How does a small protein grip a surface where greasy side chains sit among charges, beside a strand that offers backbone hydrogen bonds? It has to cover the nonpolar parts while leaving the polar groups either a partner or access to water. That is the problem posed by our target, the beta subunit of indolepyruvate oxidoreductase from Bacillota.

Here is the target sequence: MFKDFIIAGVGGQGGLLATSVLARVFAKAGFDVKTSEVHGMAQRGGTVISYVRRGQKVYSPLVPSGEADVILGLEILEAYRQLPELKVGGLVLTSDERIKPVPVIMGQAQYPDIRPEWFLSRAGRVLVIPALNKAREAGNVRAANTVCLGALSRFLEIPADVWKETIAETVPPKAVDVNLKAFEIGRALAGTGS

And here is the starting minibinder, 82 residues long: MTEREAERALAIEFHRRFRDYLRAHGGKLRFEDNPNAAKMNAELQAFLDSLEDEDFDPDEVVDRIVAIKRKHGFRPELIVVD

Backbone model:
């Protein structure tokens, strides 16, 4: 059973919302849950890392280094930066989205164009999905985080209806329909069926 | 610094951290109930200890790590959805 989750992205990708949905899904399923967040100096465009831990009882919100079961990547380089925190043989599930930080845009740094194969140095399973393009198909690119959650839900034992109810309760009311569609598209990307 | 140099620098830093992690935890990894884990970790540590920054190629390093994992019965999987 996957217990310890890292959600990796940049500011503005809805990582906190995705973290809230995941934590609330686990709470509805009867798990004890703790979350925490670390972010860089800049709120927008900088690294944002969240942790979600579930179990019968959770004593600390922080995942010990090298013990994470899952990296959920909203941005692929940020997912790769977290790879040392993943247990050997853990799961990486990431959007293929590449978002250049301000120093790269200003020519002060280079964006390392990591290859998906590089995750295999630590991960046992890697799934890369076109979350931004699929969110556009659902009706709003801002739902890319929910596409990622849909794909993640296929690796967890919690029924899709619990996820959908939680999404409907958590996202703004006007965004419910697009996020429910994004969730279902994400589930389809990770496998067949419901 | 070129894009390739930035890629190498990131990969070097990651694999240095992996080497150090194995030195600290090699016999206590979470899959220790697997009878091949200790042999795999020792071989990974020896390979990672042998890496030279000037000869570092991230693709070759990953291929060697995957080959070591497969030698010891682990089957890493990558799926890229278009």
């Amino acid at each position: 059973m996957f217990k310890d989750f890292i959600i990796a992205g940049v500011g503005g990708q809805g990582g906190l919302l995705a973290t809230s949905v995941l934590a609330r899904v686990f709470a509805k399923a009867g798990f004890d849950v703790k979350t925490s967040e670390v972010h860089g100096m800049a709120q927008r465009g900088g690294t944002v890392i969240s942790y979600v831990r579930r179990g019968q009882k959770v004593y600390s919100p922080l995942v010990p280094s090298g013990e994470a079961d899952v990296i959920l990547g909203l941005e692929i380089l940020e997912a790769y930066r977290q790879l040392p925190e993943l247990k050997v043989g853990g799961l990486v599930l990431t959007s293929d989205e590449r978002i250049k930080p301000v120093p790269v845009i200003m020519g002060q740094a280079q964006y390392p164009d990591i290859r998906p194969e590089w995750f295999l140095s630590r991960a046992g399973r890697v799934l890369v999905i076109p979350a931004l393009n699929k969110a556009r198909e659902a009706g709003n690119v801002r739902a890319a985080n929910t596409v990622c959650l849909g794909a993640l839900s296929r690796f967890l034992e919690i029924p899709a209806d619990v996820w959908k109810e939680t999404i409907a309760e958590t996202v703004p009311p006007k965004a419910v329909d697009v996020n429910l569609k994004a969730f279902e598209i994400g589930r389809a990307l990770a496998g067949t069926g419901s | 610094m070129t894009e390739r140099e930035a890629e190498r620098a990131l990969a070097i830093e990651f694999h240095r951290r992996f080497r150090d992690y194995l030195r600290a935890h090699g016999g206590k990894l979470r899959f220790e109930d697997n009878p091949n884990a200790a042999k795999m970790n020792a071989e990974l540590q020896a390979f990672l200890d042998s890496l030279e920054d000037e000869d570092f190629d991230p693709d070759e390093v990953v291929d060697r790590i995957v080959a070591i994992k497969r030698k010891h019965g682990f089957r890493p999987e990558l799926i890229v959805v278009d």

The binder lays its first and third helices against the target and pairs its strand with the target's. Every structure and binding effect here comes from computation rather than measurement. Each mutant is built on the best design so far and compared with it.

We begin with Phe14→Arg, in the binder's first helix, where the ring rests against target Tyr80, Leu83 and Pro84. When modeled, this mutation appears to impair binding severely. No reliable bound arrangement emerges, but a long, charged side chain probably suits this largely nonpolar patch poorly. We keep the starting design.

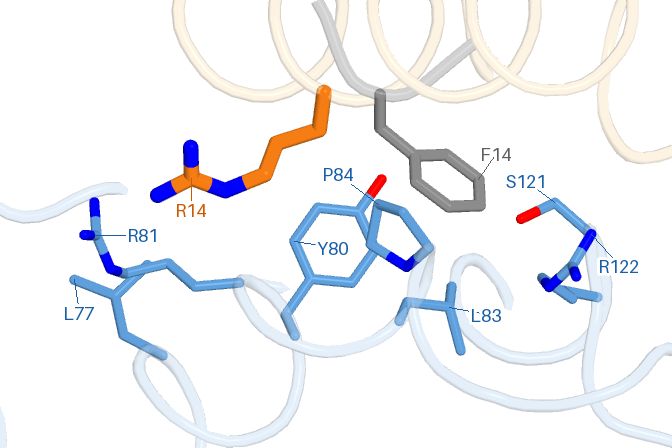
Phe14→Arg near target Tyr80, Leu83 and Pro84, with the old side chain gray, the new one orange and target residues blue. Dashes in these pictures mark polar contacts in a single prediction; the text follows the consensus of the predictions, so the two can differ.

Met1→His changes the binder's first residue, which only grazes target Gln110. This mutant is predicted to be affinity-lowering, and is dropped. The histidine holds no steady contact. Elsewhere, binder Leu29 meets target Val88, and binder Arg30 approaches target Lys87. Repulsion between those positive charges might contribute, though the local contacts explain little.

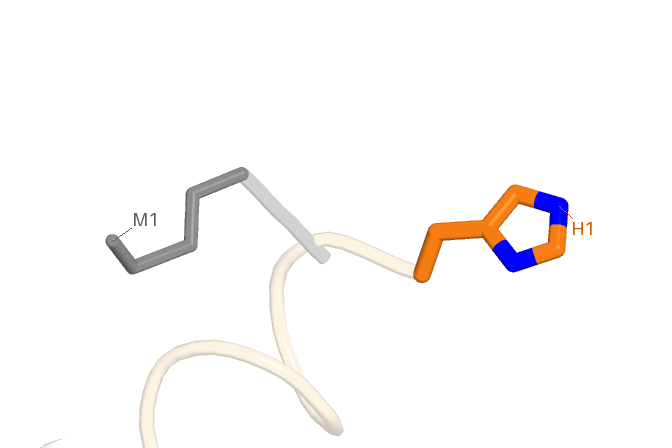
Met1→His, with the old binder overlaid on the new pose and no target residue near enough to draw.

Now take Glu7→Asn/Arg17→Leu/Glu77→Ile/Asp82→Trp. In the first helix, Glu7 touches target Pro112, Asp113 and Trp118, and Arg17 forms a salt bridge with target Glu85. The strand's Glu77 makes backbone hydrogen bonds with target Gly124 and Val126, while terminal Asp82 brushes target Pro130 and Lys134. Assuming the binder acquires all four, the complex is expected to be far less stable. There is no trustworthy pose, and the blame cannot be divided.

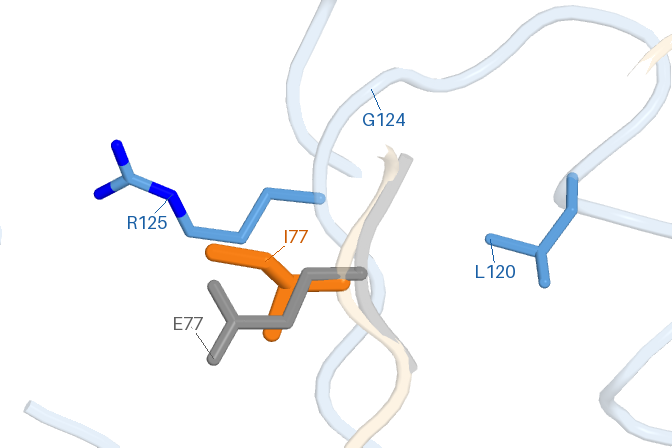
Glu77→Ile beside target Leu120, Gly124 and Arg125.

Next comes Leu10→Trp/His15→Tyr/Leu78→Tyr. In the first helix, Leu10 lies against target Tyr80 and Pro112, and His15 has no regular partner. On the strand, Leu78 nestles among target Pro116, Glu117, Leu120 and Val126. Modeled together, these mutations appear to weaken binding greatly, with no dependable complex. Larger rings may crowd the sites the leucines filled, though none is tested alone.

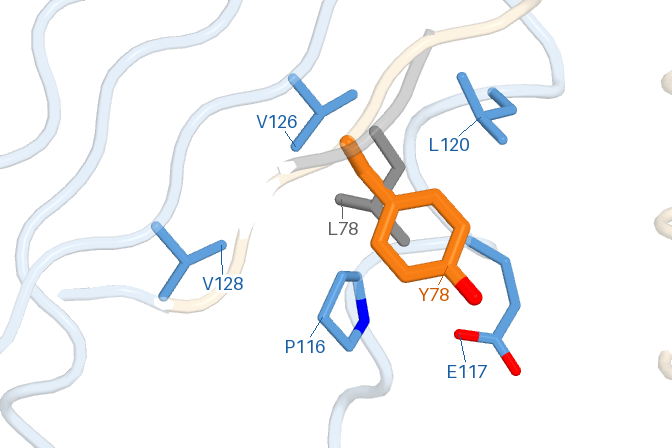
Leu78→Tyr among target Pro116, Glu117, Leu120 and Val126.

Arg17→Glu reverses the charge of a first-helix residue that leans on target Pro84 and pairs with Glu85. The prediction labels this mutant affinity-lowering. The glutamate just skims Pro84, and the salt bridge is gone. The likely lesson is that the target's acid prefers a positive neighbor, and Arg17 stays.

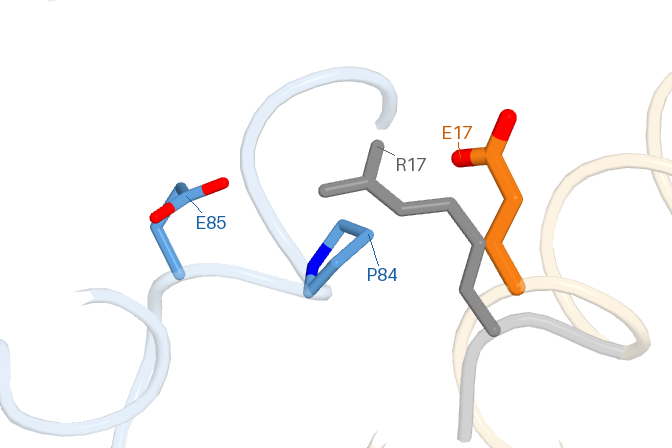
Arg17→Glu next to target Pro84 and Glu85.

Consider Glu7→Met/Phe18→Lys/Pro76→Lys/Leu78→Met. Glu7 hydrogen-bonds to the backbone of target Asp113, and Phe18, farther along that helix, covers target Val88 and Arg122. Loop residue Pro76 lightly touches target Leu120, Ala123 and Gly124, while Leu78 fills the site by target Pro116 and Val126. With these mutations, the predicted complex is much less stable and has no convincing geometry. Putting lysines near nonpolar surface could be costly, but the methionines may matter too.

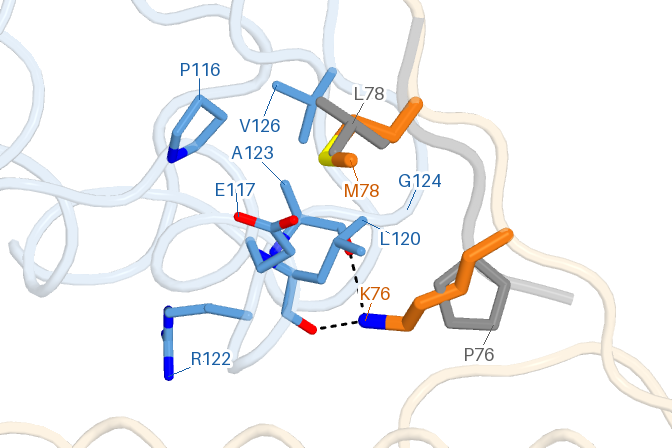
Leu78→Met/Pro76→Lys near target Pro116, Leu120, Gly124 and Val126.

Still working from the starting design, we have Ile12→Arg/Phe14→Asn/Glu32→Gly. Neither helical Ile12 nor loop residue Glu32 steadily contacts the target, whereas Phe14 occupies the patch around target Tyr80. The modeled combination appears to enhance binding, and it becomes the best design so far. Asn14 still touches Tyr80 and Pro84 and adds a hydrogen bond to the Tyr80 backbone; Arg12 and Gly32 find no steady partners. A compact, neutral amide may fit where arginine did not, although the credit belongs to the whole set.

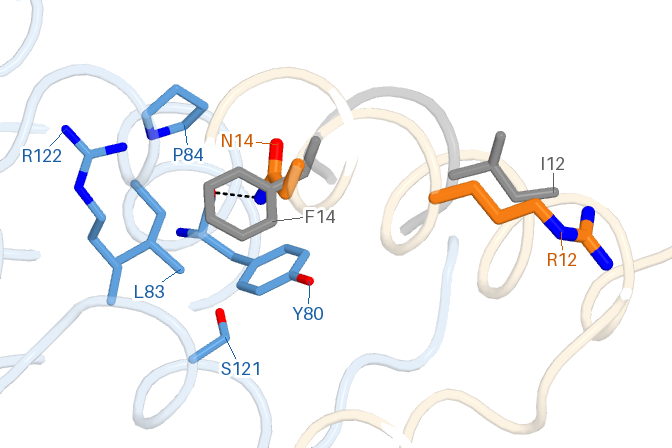
Phe14→Asn/Ile12→Arg with target Tyr80, Leu83 and Pro84.

In Phe18→Pro/Val62→Ile/Asp82→Val, the outgoing phenylalanine contacts target Val88, Ser121 and Arg122. Val62, in the third helix, sits on target Trp118, and Asp82 grazes target Pro130 and Lys134. This mutant is computed to be strongly affinity-lowering, and is discarded. No credible pose results. Proline lacks the backbone hydrogen that a helix relies on, which makes it a plausible but unproven culprit.

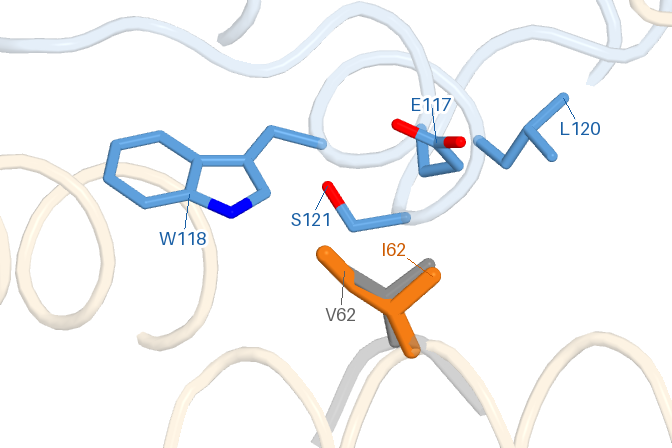
Val62→Ile beside target Glu117, Trp118, Leu120 and Ser121.

What about Tyr21→Phe/Asp59→Gln/Lys69→Gln/Val80→Ala? First-helix Tyr21 touches target Gly66, Val88 and Arg122 and hydrogen-bonds to Glu67. In the third helix, Asp59 bonds with target Arg115 and Trp118, and Lys69 with the target backbone at Leu120 and Ser121. Strand residue Val80 meets target Pro116 and Val128. Given these mutations, the complex is expected to be about as stable as before, so they are not kept. Phe21 retains the ring contacts and Gln59 the Trp118 bond, but the other polar links vanish and Ala80 hardly reaches Val128. New packing, including binder Val62 against target Leu120, may compensate.

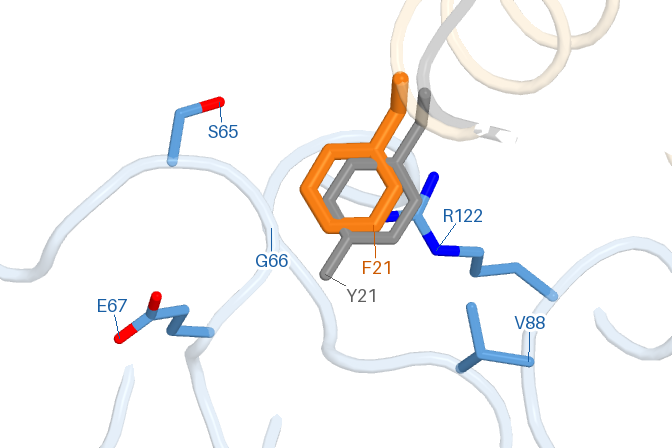
Tyr21→Phe among target Gly66, Glu67, Val88 and Arg122.

We turn to Glu3→Asp/Glu7→Asp/Tyr21→Phe/Glu77→Asp. Both first-helix glutamates lie near target Asp113, Tyr21 bonds to target Glu67, and Glu77 now forms a salt bridge with target Arg125. In the model, this set appears to impair binding heavily, leaving no reliable pose, and it is dropped. Since Phe21 was tolerated in the previous combination, suspicion leans toward the shortened acids, which may place their charges poorly.

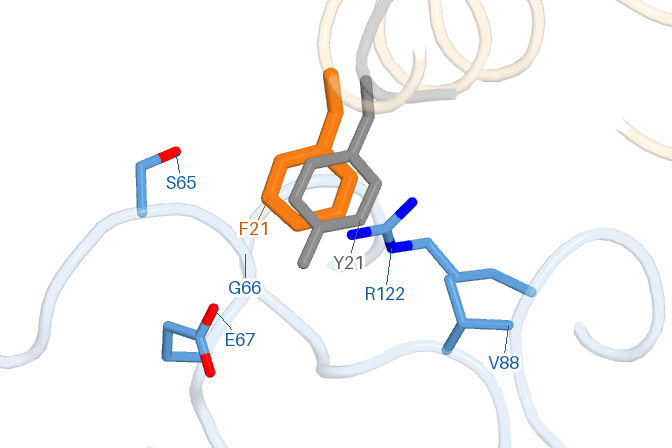
Tyr21→Phe with target Ser65, Gly66, Glu67, Val88 and Arg122.

Met1→His/Tyr21→Gln/Leu78→Arg replaces the methionine near target Gln110, the ring over target Val88 and the leucine against target Val126. The prediction classes this mutant as sharply affinity-lowering, and we leave it behind. His1 has no steady partner, Gln21 trades ring packing for hydrogen bonds to target Arg122 and the Pro84 backbone, and Arg78 loses Val126. Lost nonpolar contact is a reasonable explanation, though the histidine was also unfavorable alone.

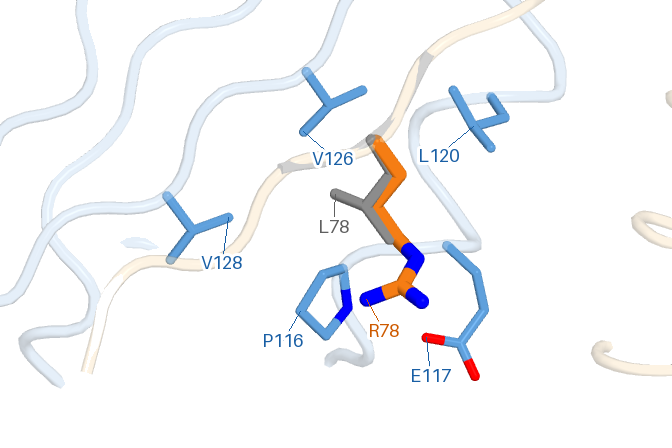
Leu78→Arg among target Pro116, Glu117, Leu120 and Val126.

Ile79→Asp alters a strand residue that rests on target Leu127 and makes backbone hydrogen bonds with Val126 and Val128. If the binder acquires it, predicted stability stays about the same, and isoleucine remains. Aspartate preserves all those contacts, suggesting that this position works mainly through its backbone.

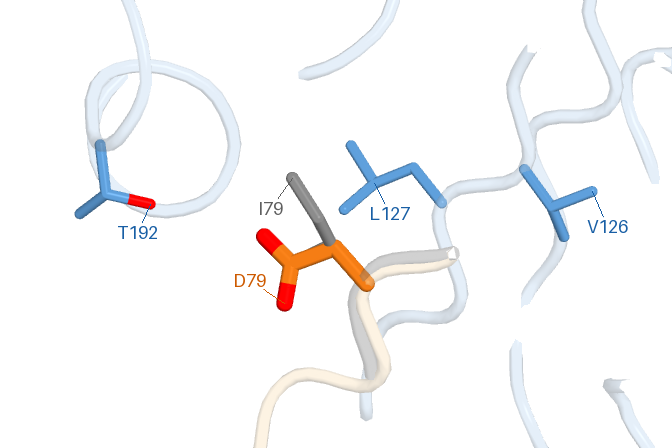
Ile79→Asp beside target Val126, Leu127 and Thr192.

Back in the first helix, His15→Phe changes a residue that now just reaches target Ser121. As modeled, it appears to strengthen binding, and we carry it forward. Phenylalanine settles against Ser121, probably because a somewhat larger, nonpolar ring fills the gap better. The earlier tyrosine here came with two other mutations, so it says little against an aromatic.

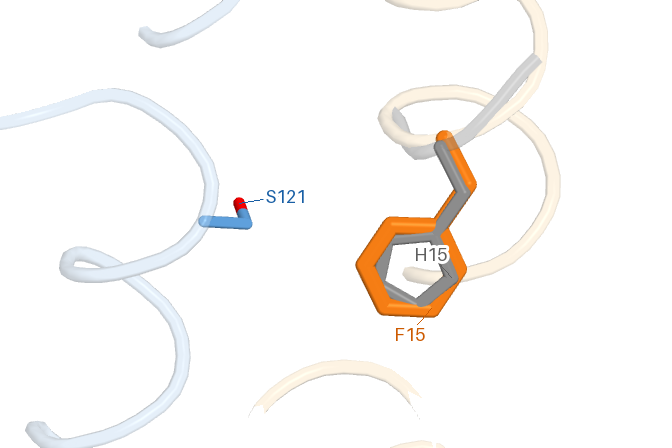
His15→Phe next to target Ser121.

Glu7→His removes an acid that touches target Pro112, Trp118 and the like-charged Asp113. The computed verdict is strongly affinity-lowering, so Glu7 stays. Histidine keeps only Trp118, and binder Ala11 loses its own contact with that ring. Relieving repulsion is apparently not enough; the imidazole may be the wrong shape for this spot.

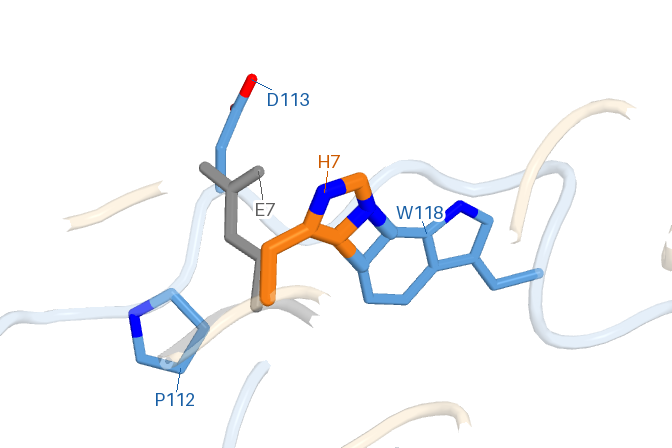
Glu7→His near target Pro112, Asp113 and Trp118.

Val81→Ile enlarges a strand residue that pairs with the backbone of target Val128 and touches Ile129 and Pro130. With this mutation, the complex is predicted to be roughly as stable as before, and valine is retained. Isoleucine keeps the backbone bond and Pro130 while exchanging Ile129 for target Leu127 and Leu189, seemingly an even trade.

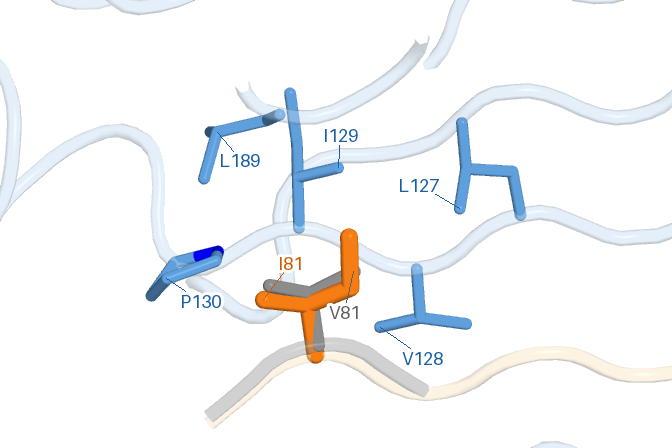
Val81→Ile among target Leu127, Ile129, Pro130 and Leu189.

Now consider Ala6→Gln/Glu7→Ala/Met40→Ile/Ile79→Asp. First-helix Ala6 touches target Pro112, Glu7 sits by target Asp113, second-helix Met40 has no steady target contact, and Ile79 lies on target Leu127. Modeled as a group, these appear to enhance binding, and all are kept. Gln6 hydrogen-bonds to the backbone of target Gln110. Ala7 fits against target Pro112, Asp113, Ile114 and Trp118, while binder Glu3 gains a backbone bond with Asp113. Asp79, neutral in effect on its own earlier, now forms a salt bridge with target Arg125. A small, uncharged residue at position 7 may let the helix approach the target loop, but the contributions cannot be separated.

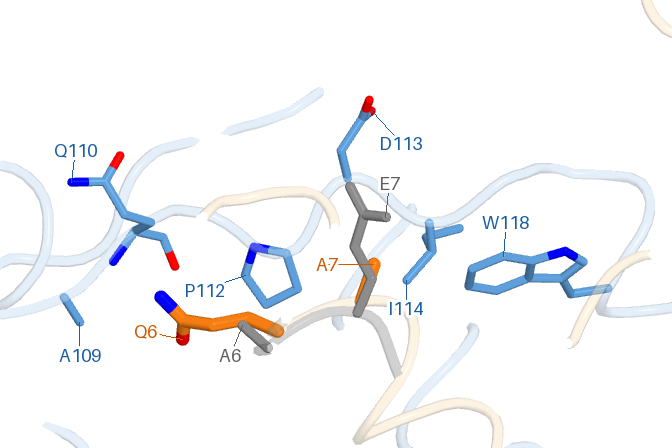
Glu7→Ala/Ala6→Gln with target Gln110, Pro112, Asp113, Ile114 and Trp118.

That gives the overall best design, Ala6→Gln/Glu7→Ala/Ile12→Arg/Phe14→Asn/His15→Phe/Glu32→Gly/Met40→Ile/Ile79→Asp, predicted to bind far better than the start through a confidently modeled interface.

Its sequence is: MTEREQARALARENFRRFRDYLRAHGGKLRFGDNPNAAKINAELQAFLDSLEDEDFDPDEVVDRIVAIKRKHGFRPELDVVD

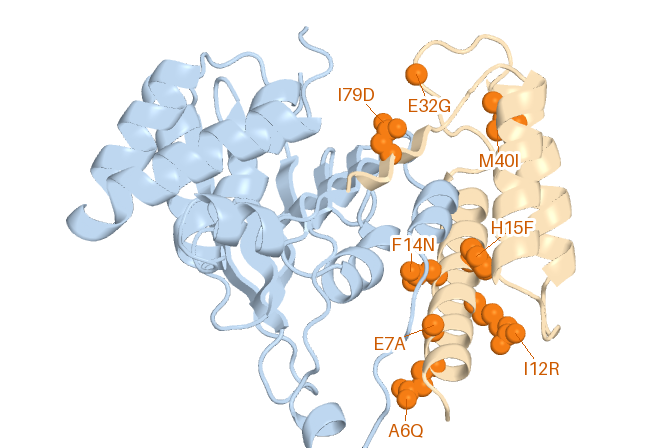
The whole final complex, with the target pale blue, the binder pale orange and side chains that differ from the start as orange spheres.

So what does this target want? Along the binder's first helix, the predictions favor a small residue at 7 against the target's Pro112 loop, and neutral amides at 6 and 14 that reach the target backbone, though each arrived in a combination. They favor phenylalanine at 15 and a positive charge at 17, facing target Glu85. The best design also keeps rings at 18 and 21 over target Val88, and third-helix Pro58 and Val62 against target Trp118.

On the strand, the favored designs preserve backbone pairing at binder positions 77, 79 and 81, with leucine at 78 beside target Leu120 and Val126. Position 79 accepts isoleucine or aspartate, and 81 valine or isoleucine. The predictions argue against arginine at 14, glutamate at 17 and histidine at 1 or 7. More tentatively, since the evidence comes from combinations, they warn against replacing binder Phe18 or Leu78.